The site on this alphaproteobacterial protein phosphatase poses a mixed chemical problem: a binder must cover exposed hydrophobic side chains on a helix and a neighbouring strand while accommodating the polar and charged groups around them. All structures and binding effects described here are computed, not measured.

Target sequence: MDPFKVFEVAIGPGLLGMSRLPGLEGNFLTDIEVILDWNPTTIISLTEKKEMKVLGSRNFISNVTNEKISWLHFPIKDFGIVEKQQEVFWELISKNIRQQIDGGGRILIHCRGGCGRTGMIVLRVMIEFGEDPDKALKRLRKIRPCAVETKPQETWARSFCASEIEK

Starting minibinder, 80 residues: ASPEEVREHKEMLRQEIQLLKKVYPGDAEQAQRVLVRIMVAYEVSRSVMEWAARLLMRVYGEPEGRGFELLPKFLAEEAQ

Predicted complex (target, then binder):
Amino acid sequence: MDPFKVFEVAIGPGLLGMSRLPGLEGNFLTDIEVILDWNPTTIISLTEKKEMKVLGSRNFISNVTNEKISWLHFPIKDFGIVEKQQEVFWELISKNIRQQIDGGGRILIHCRGGCGRTGMIVLRVMIEFGEDPDKALKRLRKIRPCAVETKPQETWARSFCASEIEK
Amino acid sequence: ASPEEVREHKEMLRQEIQLLKKVYPGDAEQAQRVLVRIMVAYEVSRSVMEWAARLLMRVYGEPEGRGFELLPKFLAEEAQ
């Protein structure tokens, strides 16, 4: 099928990267090398524990990178949205993403296919940074045509409020 | 909560505590306020909350008793 690659989205002074789950359709080590060559500061896995294989190991990223790359697991059900019980944790993740992006950071975000859940989160971050939602979705889909697979995912990405954990 | 749920909550909370340290690197009290909000949302048991509050303070280099002392205050705030 399509080669494994990172789809890059410029946001402020930093970058978001989008990919499918490494090892899904090919050699895990080859796929992870593509991600590492993109030079992320953080990798955020949106897959549920049951969807992951080697990458789900708590120590894998730390061991491979001598702790230079952070790994963050934020599981979302396939075709799902951020659930109510996850909202405060999302706000914390979002704050960390902003801090890294403002410093020129590079954050790799993936799910299984790199389309629905990944697209939803990336779209949400683009909007949180102030991009007009309609323009953001158009720009995102020019980069990754499959981004945002369901209407609930689009609705969730387009809705947000300032929270108590924002500055 | 089942033993499996407790293990899953603790696993999640270890990650969240490390992230809190990155987001609030000099403010253990604010980090604990946010931690309590997360734990309430996930319906974490009181014993797991106490364990996590102590762990957070240890990660910040603060006395573990401070986390235990602040927990009732932040639980009351969240209940409002």

The binder meets the target mainly through helices 1 and 2. Each step is built on, and compared with, the best design so far, called the reference.

## Step 1: F68L

With F68L in place, the binder is predicted to far outperform the starting design. Position 68 lies in binder helix 4, where neither phenylalanine nor leucine makes lasting contact with the target. The contacts do not explain the gain, which may reflect packing within the binder. This variant becomes the reference.

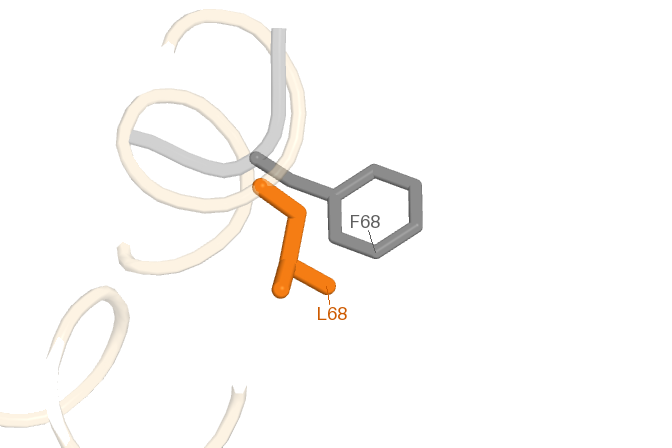
F68L, with the old side chain gray and the new one orange; target residues, blue in other close-ups, are too distant to appear. Only one of the repeated predictions is pictured each time, with dashes for its possible hydrogen bonds; the text goes by what most predictions agree on, which may be fewer bonds.

## Step 2: V34A

When V34A is modelled, the complex is destabilized. Val34 in binder helix 2 grazes target Val88, and alanine loses that contact. Binder Ala41 also shifts from target Gln85 to Val88, while binder Leu19 gains target Phe89, suggesting that valine helps seat the helices. Valine stays.

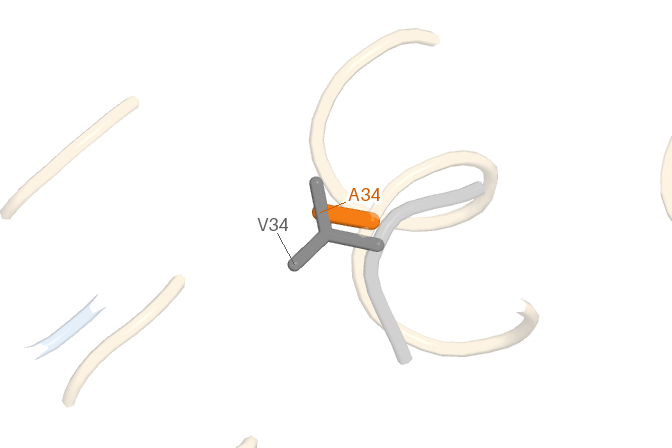
V34A, with no target residue near enough to draw.

## Step 3: E11R/L19A

Predicted binding after E11R/L19A is far weaker, and the variant cannot be placed reliably on the target. In helix 1 of the reference, Glu11 forms a salt bridge with target Lys49, and Leu19 nestles among target Leu72, Leu92, Ile93 and Asn96. Either charge reversal or lost hydrophobic bulk could be responsible. Both changes are dropped.

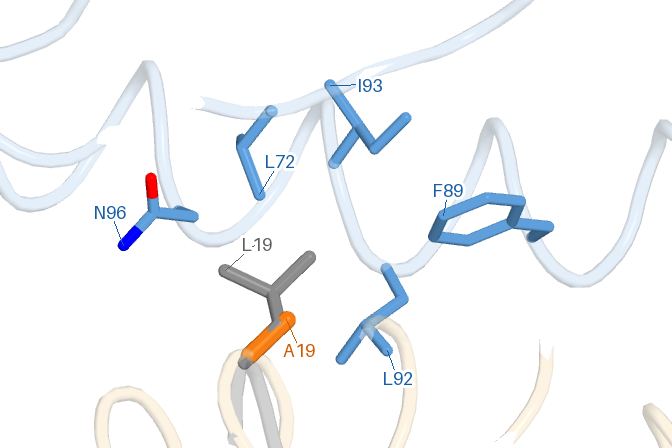
L19A, overlaid on the earlier pose, with target Leu72, Phe89, Leu92, Ile93 and Asn96.

## Step 4: E11K

For E11K, the predicted outcome is a loss of affinity. Binder Lys11 gives up the salt bridge to target Lys49 and finds no stable partner. Binder Glu8 pairs with Lys49 instead, apparently without compensating fully. The reference is unchanged.

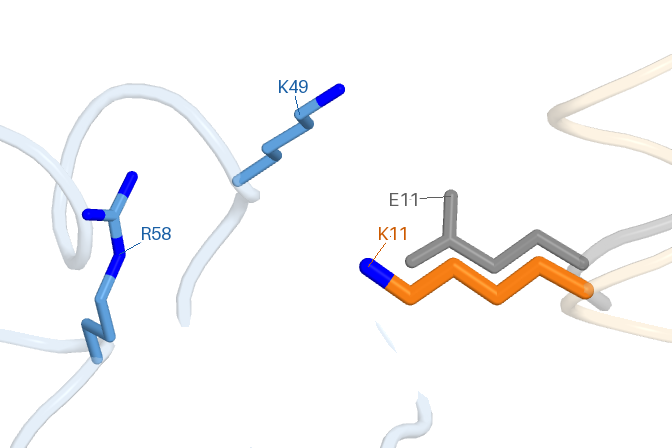
E11K beside target Lys49 and Arg58.

## Step 5: G26N/Q32A

Carrying G26N/Q32A, the binder is expected to outperform the reference. Neither binder position, 26 in a loop or 32 in helix 2, engages the target steadily before or after. Alanine favours helices and asparagine is less flexible than glycine, so the fold may benefit, but their effects cannot be separated. Both are carried forward.

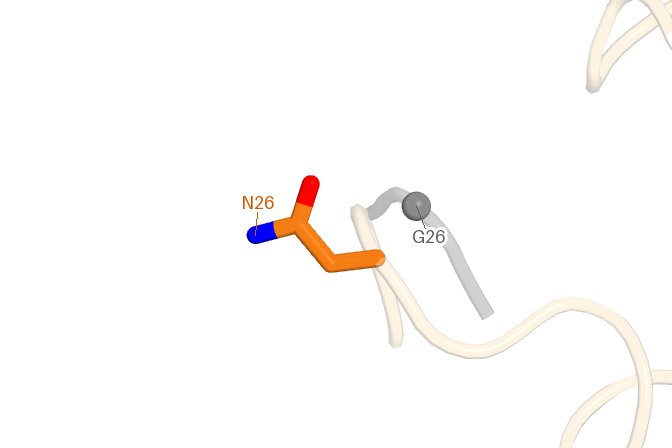
G26N, with no target residue within drawing range.

## Step 6: K22H/A41N

Modelling K22H/A41N gives a less stable complex. In binder helix 1, Lys22 hydrogen-bonds to target Ser70, whereas histidine only brushes target Gln99. In helix 2, Asn41 keeps alanine's contact with target Gln85, adds Val88 and hydrogen-bonds to the Lys84 backbone. Despite these additions, either change could be at fault, and neither is kept.

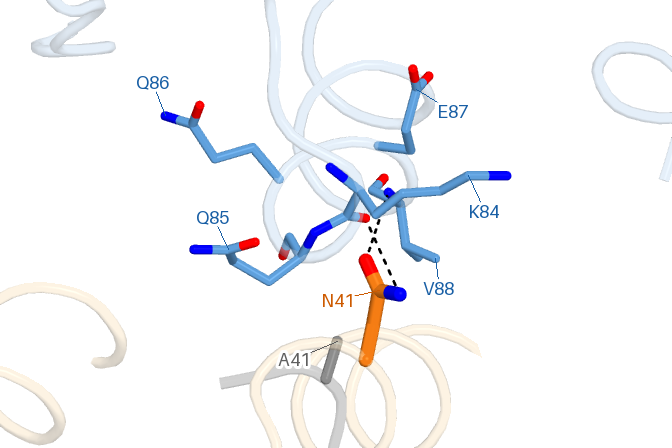
A41N beside target residues Lys84 to Val88.

## Step 7: V34L

Binding after V34L is predicted to be weaker. Leucine rests against target Val88 and Leu92, making more contact than valine does. Since alanine also loses ground, binder position 34 seems to suit valine's intermediate size or branched shape, and valine remains.

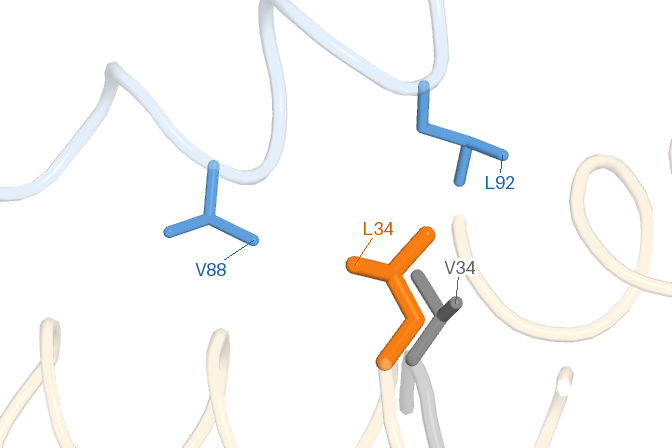
V34L with target Val88 and Leu92.

## Step 8: L20F

For L20F, the computed result is a large loss of affinity. Both side chains, projecting from binder helix 1, lie against target Leu92, so the contacts alone give no explanation. A rigid aromatic ring may fit poorly in the space that leucine fills. The change is discarded.

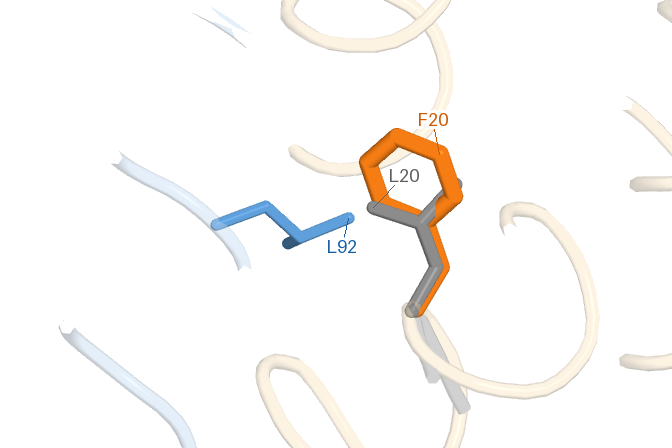
L20F next to target Leu92.

## Step 9: E11K

With E11K applied to the current reference, the binder is predicted to underperform it. Binder Lys11 now sits close to target Lys49, replacing an attractive pair with like charges. Binder Glu8 again takes over the salt bridge, and the repeated loss supports keeping glutamate at position 11.

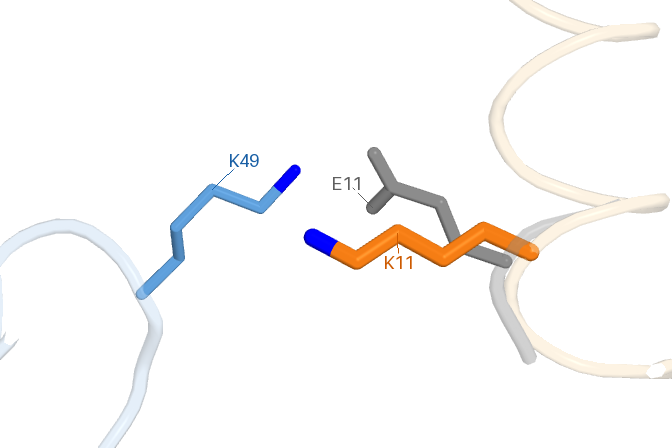
E11K near target Lys49.

## Step 10: L20M/R37V

When L20M/R37V is modelled, the complex is strongly destabilized, and no dependable binding arrangement emerges. In the reference, binder Leu20 touches target Leu92, while Arg37 of helix 2 lies along target Val88 and pairs with Glu91. Valine lacks arginine's reach and charge, and methionine is more flexible than leucine; either could matter. Neither is retained.

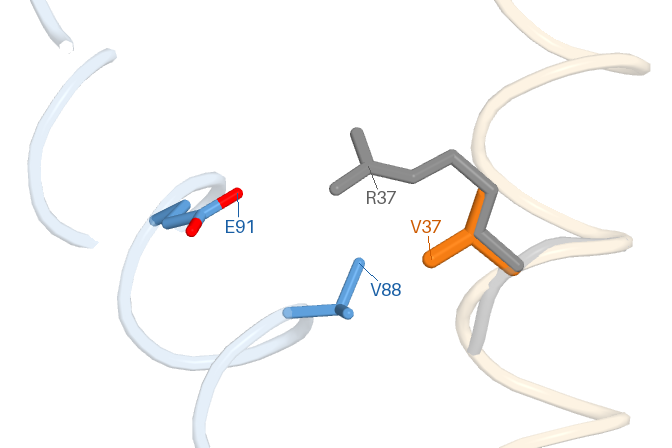
R37V, overlaid on the earlier pose, with target Val88 and Glu91.

## Step 11: A41Y

Computed binding after A41Y is far weaker. Binder Ala41 sets its methyl group against target Gln85, whereas the tyrosine variant has no well-defined bound position. The ring is probably too large for this close approach between helices. Alanine stays.

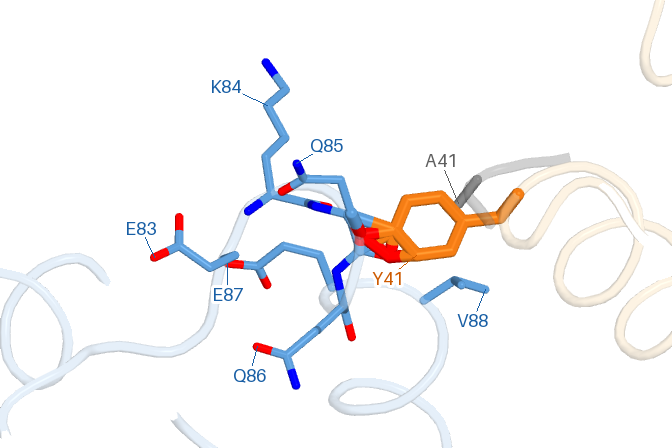
A41Y with target residues Glu83 to Val88.

## Step 12: Q15S/A41Q

The prediction for Q15S/A41Q is a large loss of affinity. Gln15 in binder helix 1 lies against target His73 and hydrogen-bonds to its backbone; the shorter serine does neither. Binder Gln41 contacts target Gln85 and Val88 and bonds to the backbone of Lys84 and Val88. Lost anchoring at 15, crowding at 41 or both may outweigh those bonds. The pair is dropped.

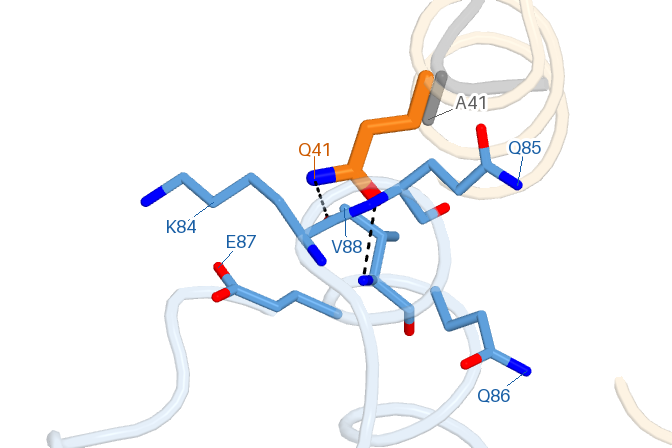
A41Q alongside target residues Lys84 to Val88.

## Step 13: E5Q/E43G

With E5Q/E43G in place, the binder is predicted to fall far behind the reference. Binder positions 5, in helix 1, and 43, in a loop, have no persistent target contacts in either form, leaving the loss unexplained. Reduced negative charge or a looser loop might contribute. Both glutamates remain.

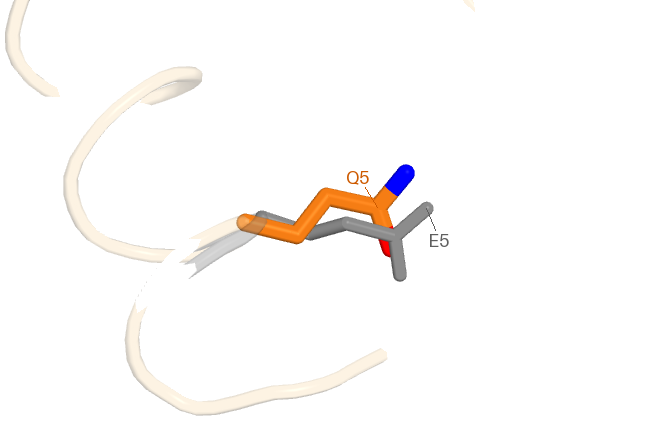
E5Q, with no target residue close enough to show.

## Step 14: A41L

Modelling A41L greatly destabilizes the complex. Leucine keeps alanine's contact with target Gln85 and adds Val88. Every variant that enlarges binder Ala41, whether with a polar or a hydrophobic group, fares worse, which points to limited room. The reference stands.

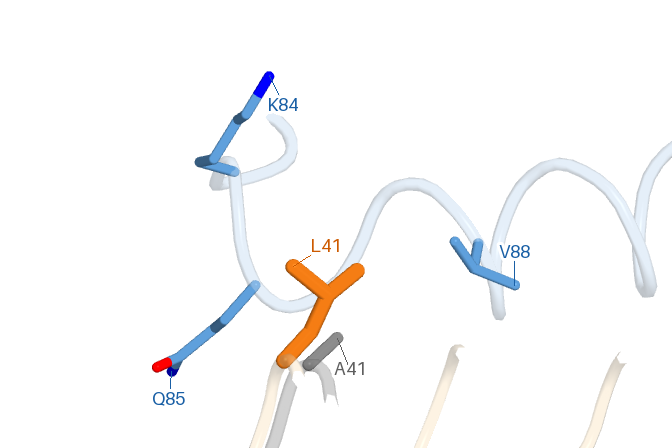
A41L with target Lys84, Gln85 and Val88.

## Step 15: K22Q

Expected binding after K22Q is about the same. Binder residue 22 exchanges a hydrogen bond with target Ser70 for one with target Asn96, plausibly an even trade. Its positive charge appears dispensable, although the reference keeps lysine.

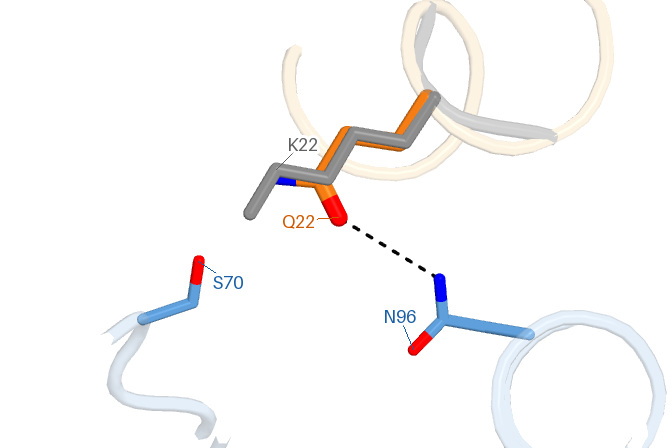
K22Q with target Ser70 and Asn96.

## Step 16: E16V

For E16V, the predicted outcome is a gain of affinity. Glu16 in binder helix 1 places a charged side chain against target Phe89. Valine keeps that contact, and binder Met12 and Tyr42 now also meet the ring. A nonpolar surround probably suits phenylalanine better and avoids the cost of stripping water from a carboxylate. The change joins the reference.

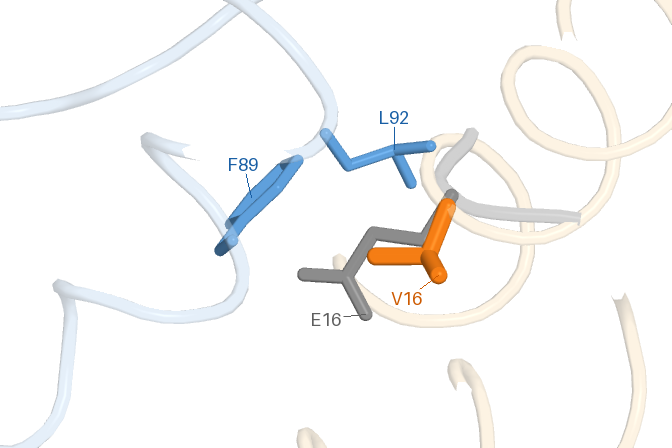
E16V beside target Phe89 and Leu92.

## Step 17: R37Y

With R37Y, the binder is predicted to roughly match the reference. Tyrosine loses the salt bridge to target Glu91 and only skims target Val88, suggesting that binder Arg37 gains little net energy from these contacts. The change is not adopted.

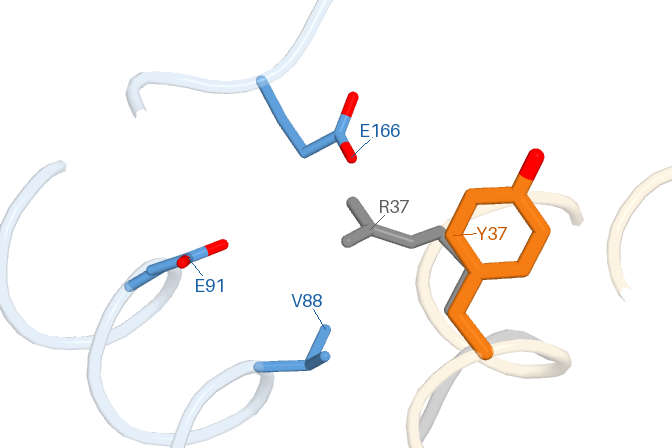
R37Y with target Val88, Glu91 and Glu166.

## Step 18: Y24M

When Y24M is modelled, the stability of the complex is essentially unaffected. Binder loop residue Tyr24 lightly touches target Leu92 and Lys95, while methionine holds no lasting contact. The bridge from binder Arg37 to target Glu91 also disappears, again implying a minor role. Tyrosine is retained.

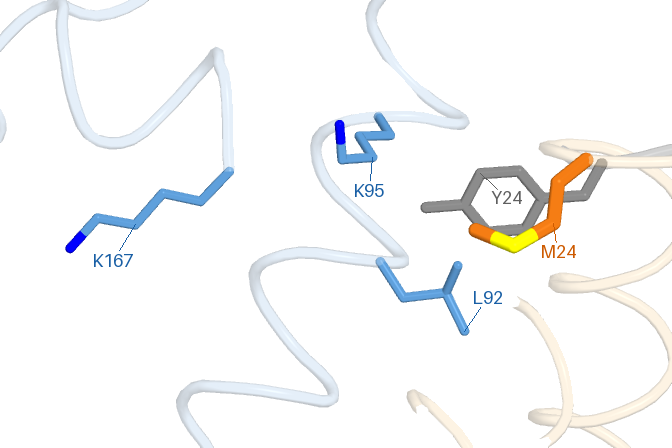
Y24M with target Leu92, Lys95 and Lys167.

## Final design and site preferences

The best design carries E16V/G26N/Q32A/F68L. It is predicted to bind far better than the starting design, through a confidently modelled interface.

Final sequence: ASPEEVREHKEMLRQVIQLLKKVYPNDAEQAARVLVRIMVAYEVSRSVMEWAARLLMRVYGEPEGRGLELLPKFLAEEAQ

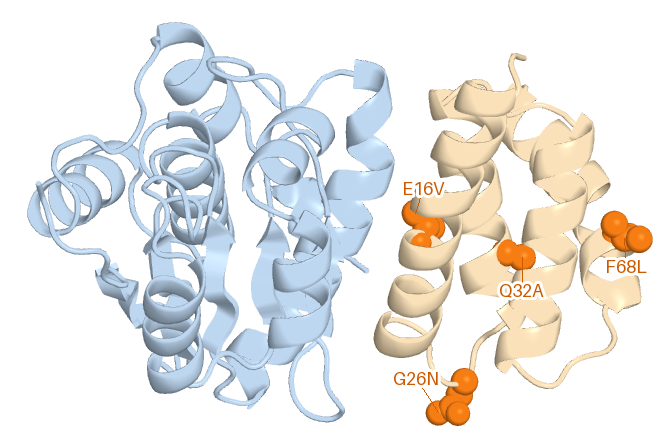
The final complex, with the target pale blue, the binder pale orange and side chains that differ from the start as orange spheres.

The predictions favour a hydrophobic face on binder helix 1: Val16 and Met12 against target Phe89, and Leu19, Leu20 and Val23 around target Leu92. Of these, only positions 16 and 20 are tested individually, preferring valine to glutamate and leucine to phenylalanine. Beside this face, the models favour an acid at binder position 11 for target Lys49 and, less certainly, a glutamine at 15 that reaches the target His73 backbone.

On binder helix 2, Ile38 and Tyr42 help cover target Phe89, and the predictions favour valine at 34 and a small alanine at 41. Binder positions 22, 24 and 37 each tolerate a substitution, while Leu68 and the Asn26/Ala32 pair are preferred away from the interface. The models argue against a positive charge at 11, an aromatic ring at 20, added bulk at 34 or 41, and the combined E5Q/E43G change. At this site, additional contact does not by itself bring stronger predicted binding.